User: The target is a cupin type-1 domain-containing protein from Colletotrichum.

Target sequence: MGSKASLAPLASLRVSKHLIPAHGLFPNTSIQNKPLLIYHSAFSSTSVSAIESRLTSLGVVEPQWRYTMYSTSHFHSTTHEVLSISHGRAKLCFGGEDNEGRIEPVVEKGDVIIVPAGVSHRLLDDFGSGFEMVGSYPKGCHWDMCYGKRGEEGKIDAIAEVPWFNRDPIYGDHGPAVEV

Starting minibinder: REFKKILKKLAKIFKKLLKKSENNKELRLEAQKILFAIQDAVEKNKDLSEEEKIEFYNLAHYYHKEFAK

The predicted pose of the binder on its target:
């Protein structure tokens, strides 16, 4: 296993893209109309530290933590989020569990998820696999916690001002995040 | 017994851990895992009011930002 994370070639990368409608005070993708992106198996044969090293070396996002996902729906209003699956597999919910427009993908080690600011997310089932992610944010950004509750309207309105990626957080000058 | 007293104890623990983890990225990552685990437990606790949960979230948010430095 190499010391660097190996990336799937961009030409063969399978990418899922989802626009998720607002639901209550979960704005989801409705403010900027940037899709939630899943890069399927972007990393191969990868330790958590190799993932972090590659992210840091490219410099679009900075890894800030290693953890699973909360089982309570939440979103970040201050920043977009890049989740790199470092261990196991899990079923996640994006958009709110009462939202008919939600998605419930199964993700696994090697996947990367680009979560636009405002997109509600939670863990549904980690399948007993020890699901873990590296959480990363664009340089200079730090996350907040919003739960879709009254009082968060001002934070929701501010999502419009969060800059979108001008370079892909995984692939650099070309990649799915900069083509949306 | 009161949640505010628990919050004060947690703040003291995390303040000390923040100081001890200065320039130690691995220890800071572990501290954040502990903080996340407590946040999950707080969110699932049916005996806590929304006000009490918000007080904890503010504490947790502050320390996550500090540990990420």
């Amino acid at each position: 296993m190499g010391s660097k994370a190996s990336l799937a070639p961009l030409a063969s990368l399978r990418v899922s893209k989802h626009l998720i409608p607002a639901h209550g005070l979960f704005p989801n993708t409705s403010i900027q109309n940037k899709p939630l992106l899943i890069y399927h198996s972007a990393f191969s044969s990868t330790s958590v530290s190799a993932i972090e090293s590659r992210l840091t070396s490219l410099g679009v996002v900075e890894p800030q933590w290693r953890y699973t996902m909360y089982s309570t729906s939440h979103f970040h209003s201050t920043t977009h989020e890049v989740l790199s699956i470092s261990h196991g597999r899990a079923k996640l919910c994006f958009g709110g569990e009462d939202n008919e427009g939600r998605i419930e993908p199964v993700v696994e080690k090697g996947d990367v998820i680009i979560v636009p600011a405002g997109v509600s997310h939670r863990l549904l089932d980690d399948f007993g696999s020890g699901f873990e992610m590296v959480g990363s944010y664009p340089k200079g950004c730090h996350w907040d916690m919003c739960y879709g509750k009254r009082g968060e309207e001002g934070k929701i309105d501010a999502i419009a001002e969060v800059p979108w990626f001008n370079r892909d957080p995984i692939y650099g000058d070309h990649g799915p995040a900069v083509e949306v | 017994r009161e949640f505010k007293k628990i919050l004060k104890k947690l703040a003291k623990i995390f303040k000390k851990l923040l100081k001890k983890s200065e320039n130690n990225k691995e220890l800071r990552l572990e501290a954040q895992k502990i903080l996340f685990a407590i946040q999950d437990a707080v969110e699932k606790n049916k005996d806590l009011s929304e006000e009490e949960k918000i007080e904890f979230y503010n504490l947790a948010h502050y320390y996550h930002k500090e540990f990420a430095k």

All structures and all changes in binding discussed here are computational predictions, with no measurement to confirm them.

The first round is F36→I in the binder's second helix, where the phenylalanine rests against the target's W65, Y67, Y70 and W143. What happens?

Advisor: The edit is predicted to be deleterious, and no reliable bound pose emerges. Isoleucine is hydrophobic too, but its shorter, branched side chain probably cannot replace a flat ring among these aromatics. The starting design remains the template, the best so far on which each round builds.

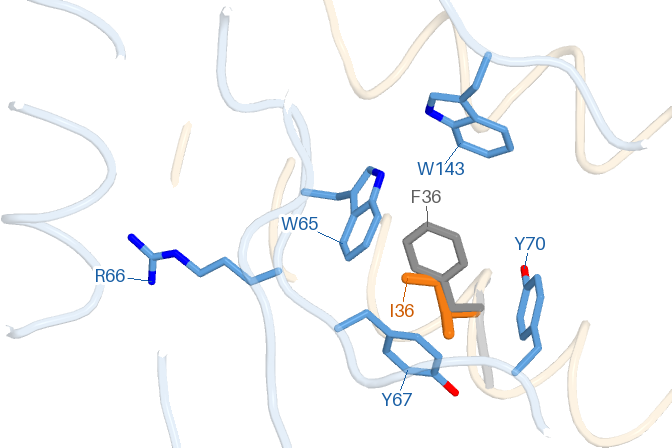
F36→I is overlaid on the earlier pose near target W65, Y67, Y70 and W143, with the old side chain gray, the new one orange and target residues blue. Here and below, any dashes link polar atoms that lie close in one sampled model; the description keeps to bonds found in a majority of the models.

User: Round two pairs D40→W with K65→S in the third helix. D40 touches the target's Y70, and K65 its H142.

Advisor: Together they are predicted to be neutral, so neither is kept. W40 only grazes the target around Y67 to S71, and S65 brushes its H142 and W143. The binder's E43 gains hydrogen bonds to target S71 while its K33 loses a salt bridge to target E132, so gains and losses may cancel.

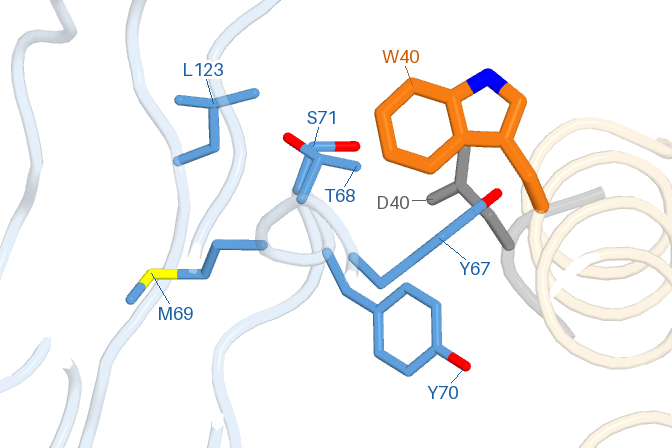
D40→W is shown with target Y67, T68, M69, Y70, S71 and L123.

User: What about D40→S with E43→R? These binder residues lie against the target's Y70 and T72, respectively.

Advisor: This pair is predicted to be damaging and is dropped. The variant has no dependable pose. Exchanging two acids for a serine and a base may suit the target's nearby K149 poorly, but neither edit can be singled out.

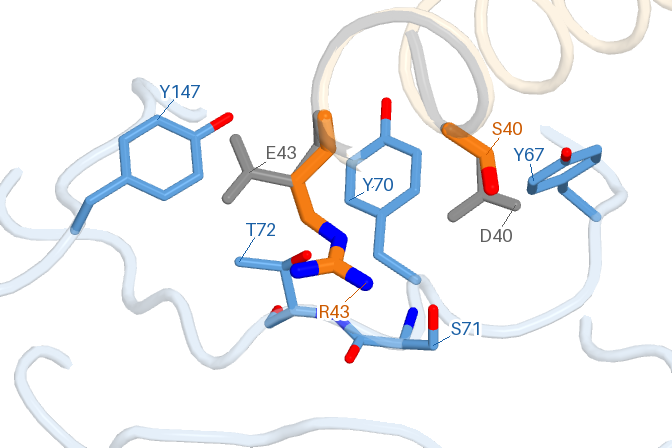
D40→S and E43→R are overlaid on the earlier pose near target Y70, S71, T72 and Y147.

User: Next is E26→K in the second helix, where the glutamate forms a salt bridge with the target's R66.

Advisor: The charge reversal is predicted to be tolerated, with no real change, and the template stays. K26 makes no lasting target contact, which suggests that this bridge contributes little in the current design.

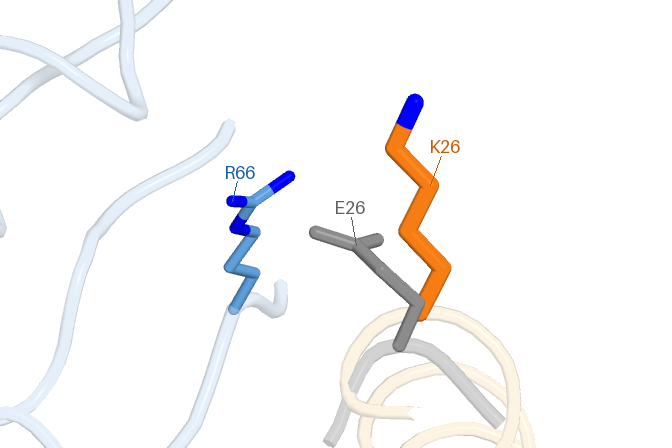
E26→K is shown with target R66.

User: And A37→E? The alanine's backbone hydrogen-bonds to the target's Y67.

Advisor: This one is predicted to be beneficial, and it joins the template. E37 both lies against Y67 and hydrogen-bonds to it, probably because its longer side chain offers more surface and a polar tip. The binder also gains a backbone hydrogen bond from F36 to target Y70 and a salt bridge from E43 to target K149.

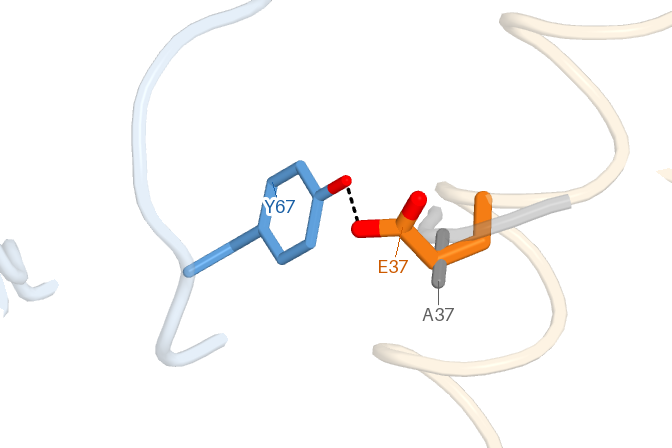
A37→E is shown with target Y67.

User: Round six tries D40→N, at the aspartate that leans on the target's Y70.

Advisor: The swap is predicted to be deleterious, so D40 stays. N40 still touches Y70, but the binder's E43 and E50 lose their salt bridges to target K149, and its F36 loses the backbone bond to Y70. A subtle shift in the fit could be responsible. Charge alone is a doubtful explanation, since uncharged tryptophan was tolerated here alongside K65→S.

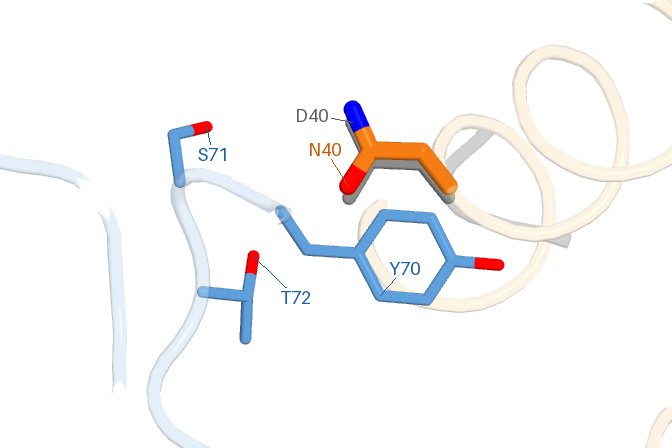
D40→N is shown with target Y70, S71 and T72.

User: How does Q39→E fare? The glutamine hydrogen-bonds to the target's Y70.

Advisor: It is predicted to be advantageous and is carried forward. E39 makes only glancing contact with Y70 in this model, so the contacts do not explain the gain. Extra negative charge on the side facing target K149 is one possibility.

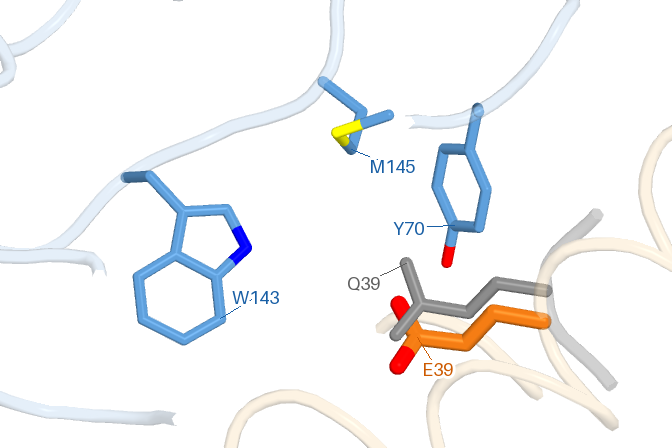
Q39→E is shown with target Y70, W143 and M145.

User: Now E43→Q comes with H61→D. E43 touches the target's Y147 and pairs with its K149, while H61, in the third helix, touches and hydrogen-bonds to its H142.

Advisor: The combination is predicted to be beneficial, and both edits enter the template. Q43 nestles against target Y70, T72 and Y147 and hydrogen-bonds to Y147, whereas D61 merely skims target W143. The binder's K25 gains a salt bridge to target E52, though it also nears the like-charged R66, and its R28 bonds to the backbone of target Q64. Meanwhile its E26, F36 and E37 each lose a polar contact. An amide plausibly suits the tyrosines around position 43, but the credit belongs to the pair.

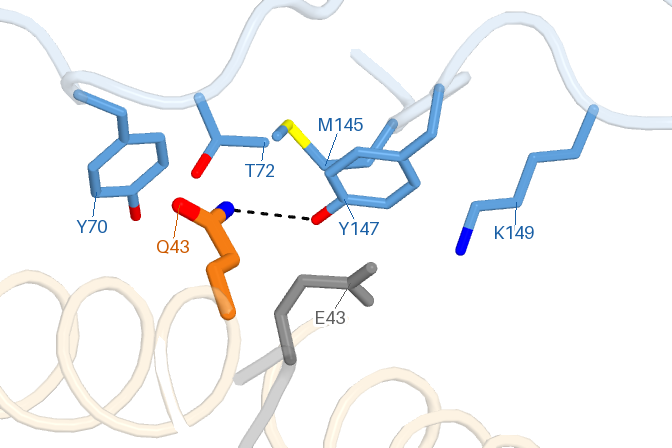
E43→Q is shown with target Y70, T72, M145, Y147 and K149.

User: Round nine is K33→M in the second helix. The lysine lies along the target's R66 and forms a salt bridge with its E132.

Advisor: Methionine is predicted to be strongly damaging, and the template keeps K33. M33 rests on target Y67 instead, and the new contacts of the binder's K25 and R28 disappear. A flexible, nonpolar side chain may be a poor substitute beside two charged target residues.

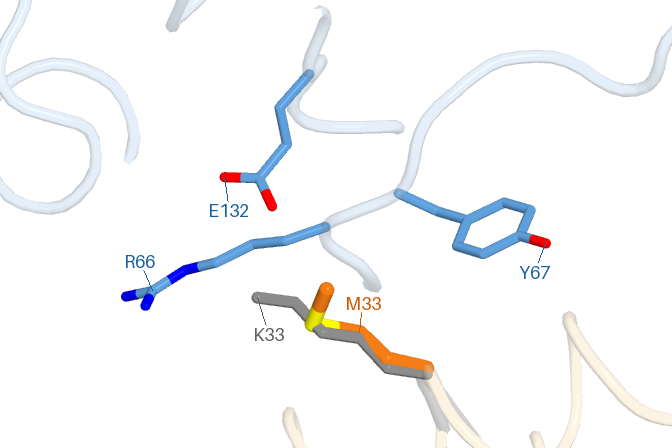
K33→M is shown with target R66, Y67 and E132.

User: What follows from F36→E with E37→F? F36 sits among the target's W65, Y67, Y70 and W143, and E37 lies against its Y67.

Advisor: The pair is predicted to be severely deleterious and is discarded. The binder adopts a different pose, with E36 pairing with target K149 and F37 finding no consistent partner. The aromatic cluster probably disfavors a charge, and a ring one position along does not appear to compensate.

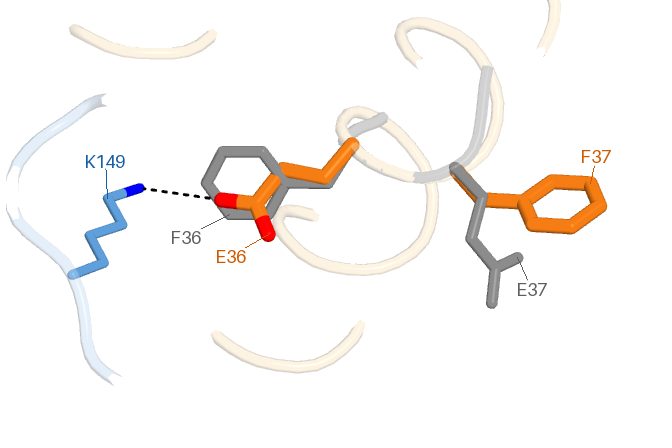
F36→E and E37→F are shown with target K149, with the old binder overlaid on the new pose.

User: Then comes K33→Y, again replacing the lysine that contacts the target's R66 and E132.

Advisor: Tyrosine is predicted to be neutral, leaving the template as it is. Like methionine, it rests on target Y67 and gives up the E132 bridge, so losing that bridge cannot alone explain round nine. Its ring and hydroxyl may suit this mixed aromatic and polar site better. The binder also gains hydrogen bonds from its F36 backbone to target Y70 and from its Q43 to target T72.

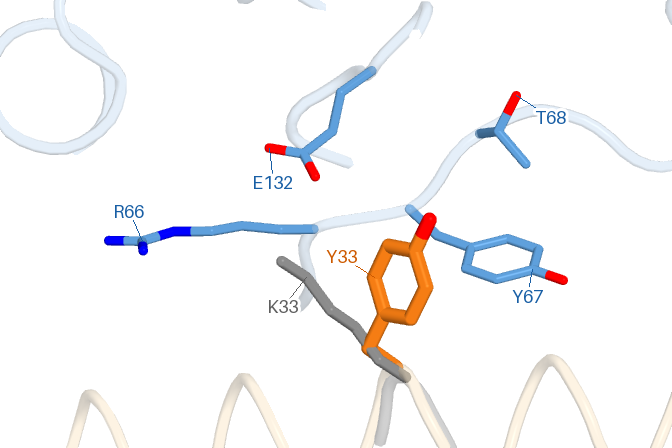
K33→Y is shown with target R66, Y67, T68 and E132.

User: Round twelve combines L29→K and E39→G. L29 touches the target's W65 and R66, and in the current template E39 touches and hydrogen-bonds to its Y70.

Advisor: These are predicted to be highly damaging, and neither is kept. K29 loses W65 and lies against the like-charged R66, while G39 hardly reaches Y70. Glycine also tends to destabilize helices, so either edit could be at fault.

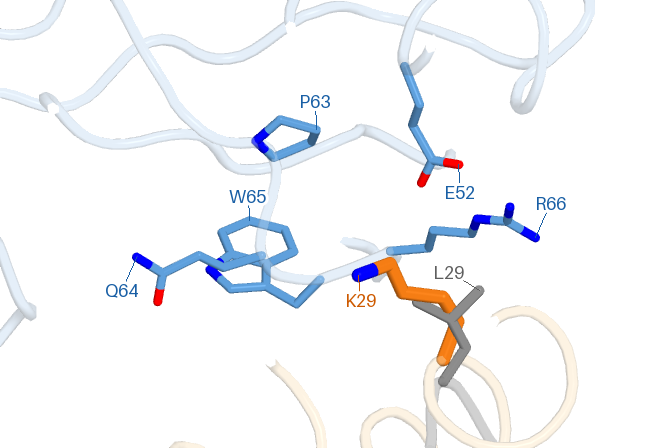
L29→K is shown with target E52, P63, Q64, W65 and R66.

User: What about E39→F with Y57→V? E39 has that bond to the target's Y70, and Y57, in the third helix, rests on its Y147.

Advisor: A strongly deleterious effect is predicted, so the template stands. F39 touches target Y70, M145 and Y147 but cannot form the hydrogen bond, and the small V57 loses touch with the target. The added hydrophobic contact seemingly fails to cover these losses, whose shares cannot be separated.

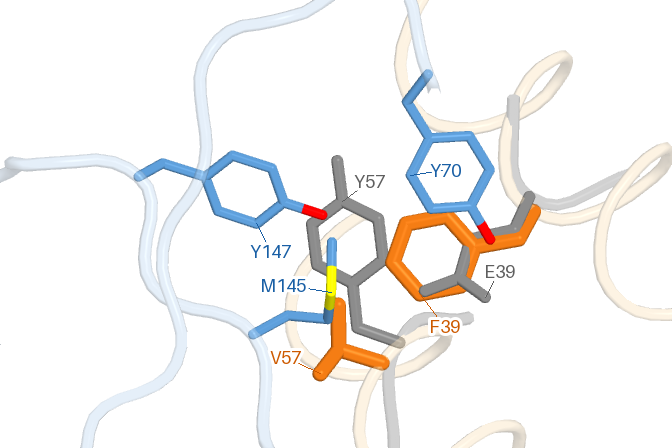
E39→F and Y57→V are shown with target Y70, M145 and Y147.

User: Next is A68→S near the end of the third helix, where alanine just brushes the target's Q64 and H142.

Advisor: Serine is predicted to be damaging and is not adopted, although it hydrogen-bonds to Q64. An exposed hydrogen bond competes with water and may gain little, and serine favors a helix less than alanine does.

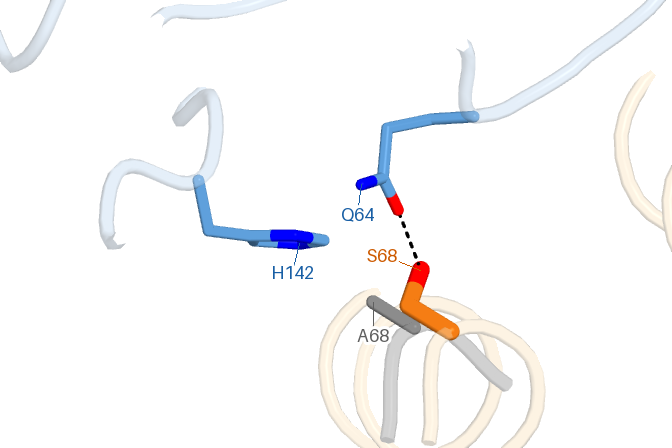
A68→S is shown with target Q64 and H142.

User: And E37→V, at the glutamate lying against the target's Y67?

Advisor: This edit is predicted to be deleterious, so E37 remains. Valine still touches Y67, and the contacts offer no clear explanation. Glutamate has now outdone both alanine and valine, perhaps through its length and polar end.

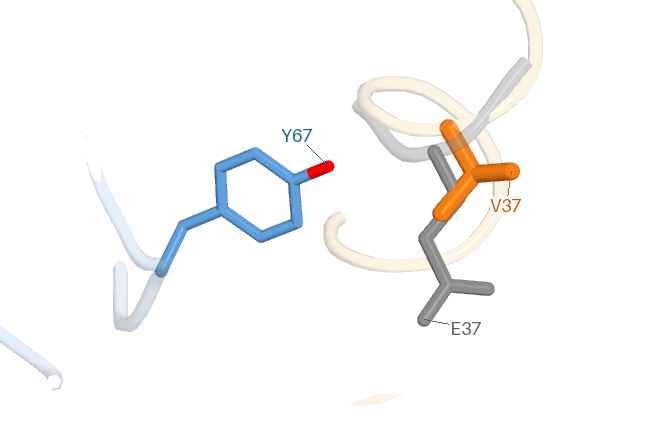
E37→V is shown with target Y67.

User: Round sixteen revisits E26→K. In this template, E26 only lightly touches the target's R66.

Advisor: This time the edit is predicted to be damaging, and it is left out. K26 again has no stable target contact. Repulsion from R66 might matter more in this background, though the contacts do not show why. An edit tolerated in one template need not be tolerated in another.

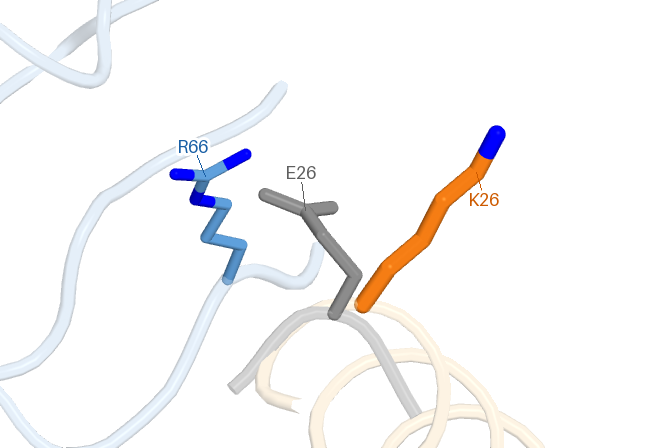
E26→K is shown with target R66.

User: How about Q32→H with N45→K? Q32, in the second helix, hydrogen-bonds to the backbone of the target's Q64, while N45, in a loop, has no regular target contact.

Advisor: Jointly they are predicted to be advantageous, and the template takes both. H32 only grazes target Q64 and W65, and K45 makes no consistent contact. The binder's D40 gains a hydrogen bond to target Y67, and its E26 regains the bridge to target R66 while nearing the like-charged E52. The benefit may be indirect and cannot be assigned to either edit. The binder's K25 and R28 contacts vanish here too, so their loss in several rejected variants probably explains little.

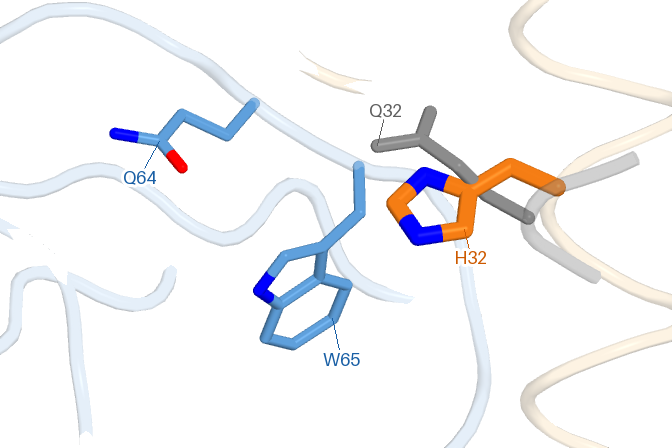
Q32→H is shown with target Q64 and W65.

User: Round eighteen pairs F36→Y with K65→A. F36 contacts the target's W65, Y67, Y70 and W143, and K65 lies against its H142.

Advisor: The two are predicted to be severely damaging and are not kept. No trustworthy pose is found. The added hydroxyl may not fit the aromatic cluster. Shortening K65 was tolerated alongside D40→W, which points tentatively to position 36, but neither edit appears alone.

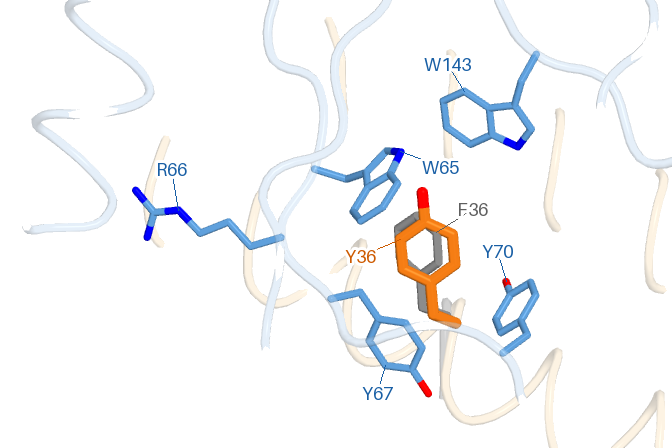
F36→Y is overlaid on the earlier pose near target W65, R66, Y67, Y70 and W143.

User: Which design is best overall?

Advisor: The template from round seventeen, carrying Q32→H, A37→E, Q39→E, E43→Q, N45→K and H61→D. It is predicted to bind far better than the start, with a confidently modelled interface.

Final sequence: REFKKILKKLAKIFKKLLKKSENNKELRLEAHKILFEIEDAVQKKKDLSEEEKIEFYNLADYYHKEFAK

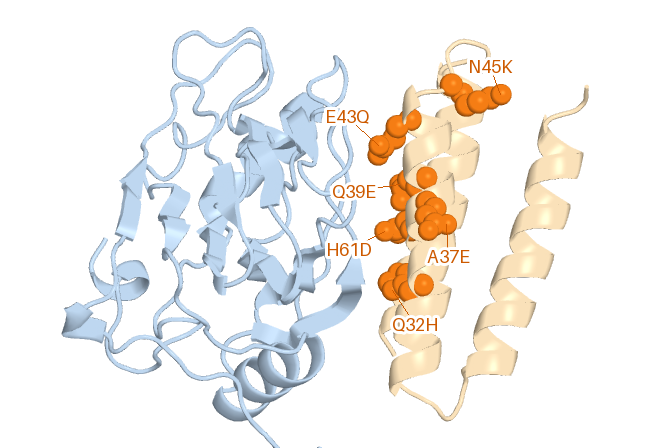
The whole final complex shows the target in pale blue, the binder in pale orange and the side chains that differ from the start as orange spheres.

User: What does this target want from a binder?

Advisor: The predictions favor a phenylalanine at binder position 36, set among the target's W65, Y67, Y70 and W143. Every variant replacing it fared worse, though only isoleucine was tried alone. Around it they favor polar side chains that can lie against the target's tyrosines and hydrogen-bond: the binder's E37, E39 and D40 at Y67 and Y70, and its Q43, introduced together with D61, at Y147.

Toward one end, they favor the binder's L29 against target W65 and R66, its E26 near R66, and its K33 pairing with target E132, although tyrosine also serves at 33. Toward the other, the binder's Y57 rests on target Y147; like L29, it was only changed in a pair. The binder's K44, E50, H64 and K65 meet target S71, K149, W143 and H142, respectively, but their individual worth is untested.

The predictions argue against methionine at binder position 33, valine at 37, asparagine at 40, serine at 68 and, in the later template, lysine at 26. They also caution against counting on an extra hydrogen bond or hydrophobic contact, since variants gained each and still fared worse.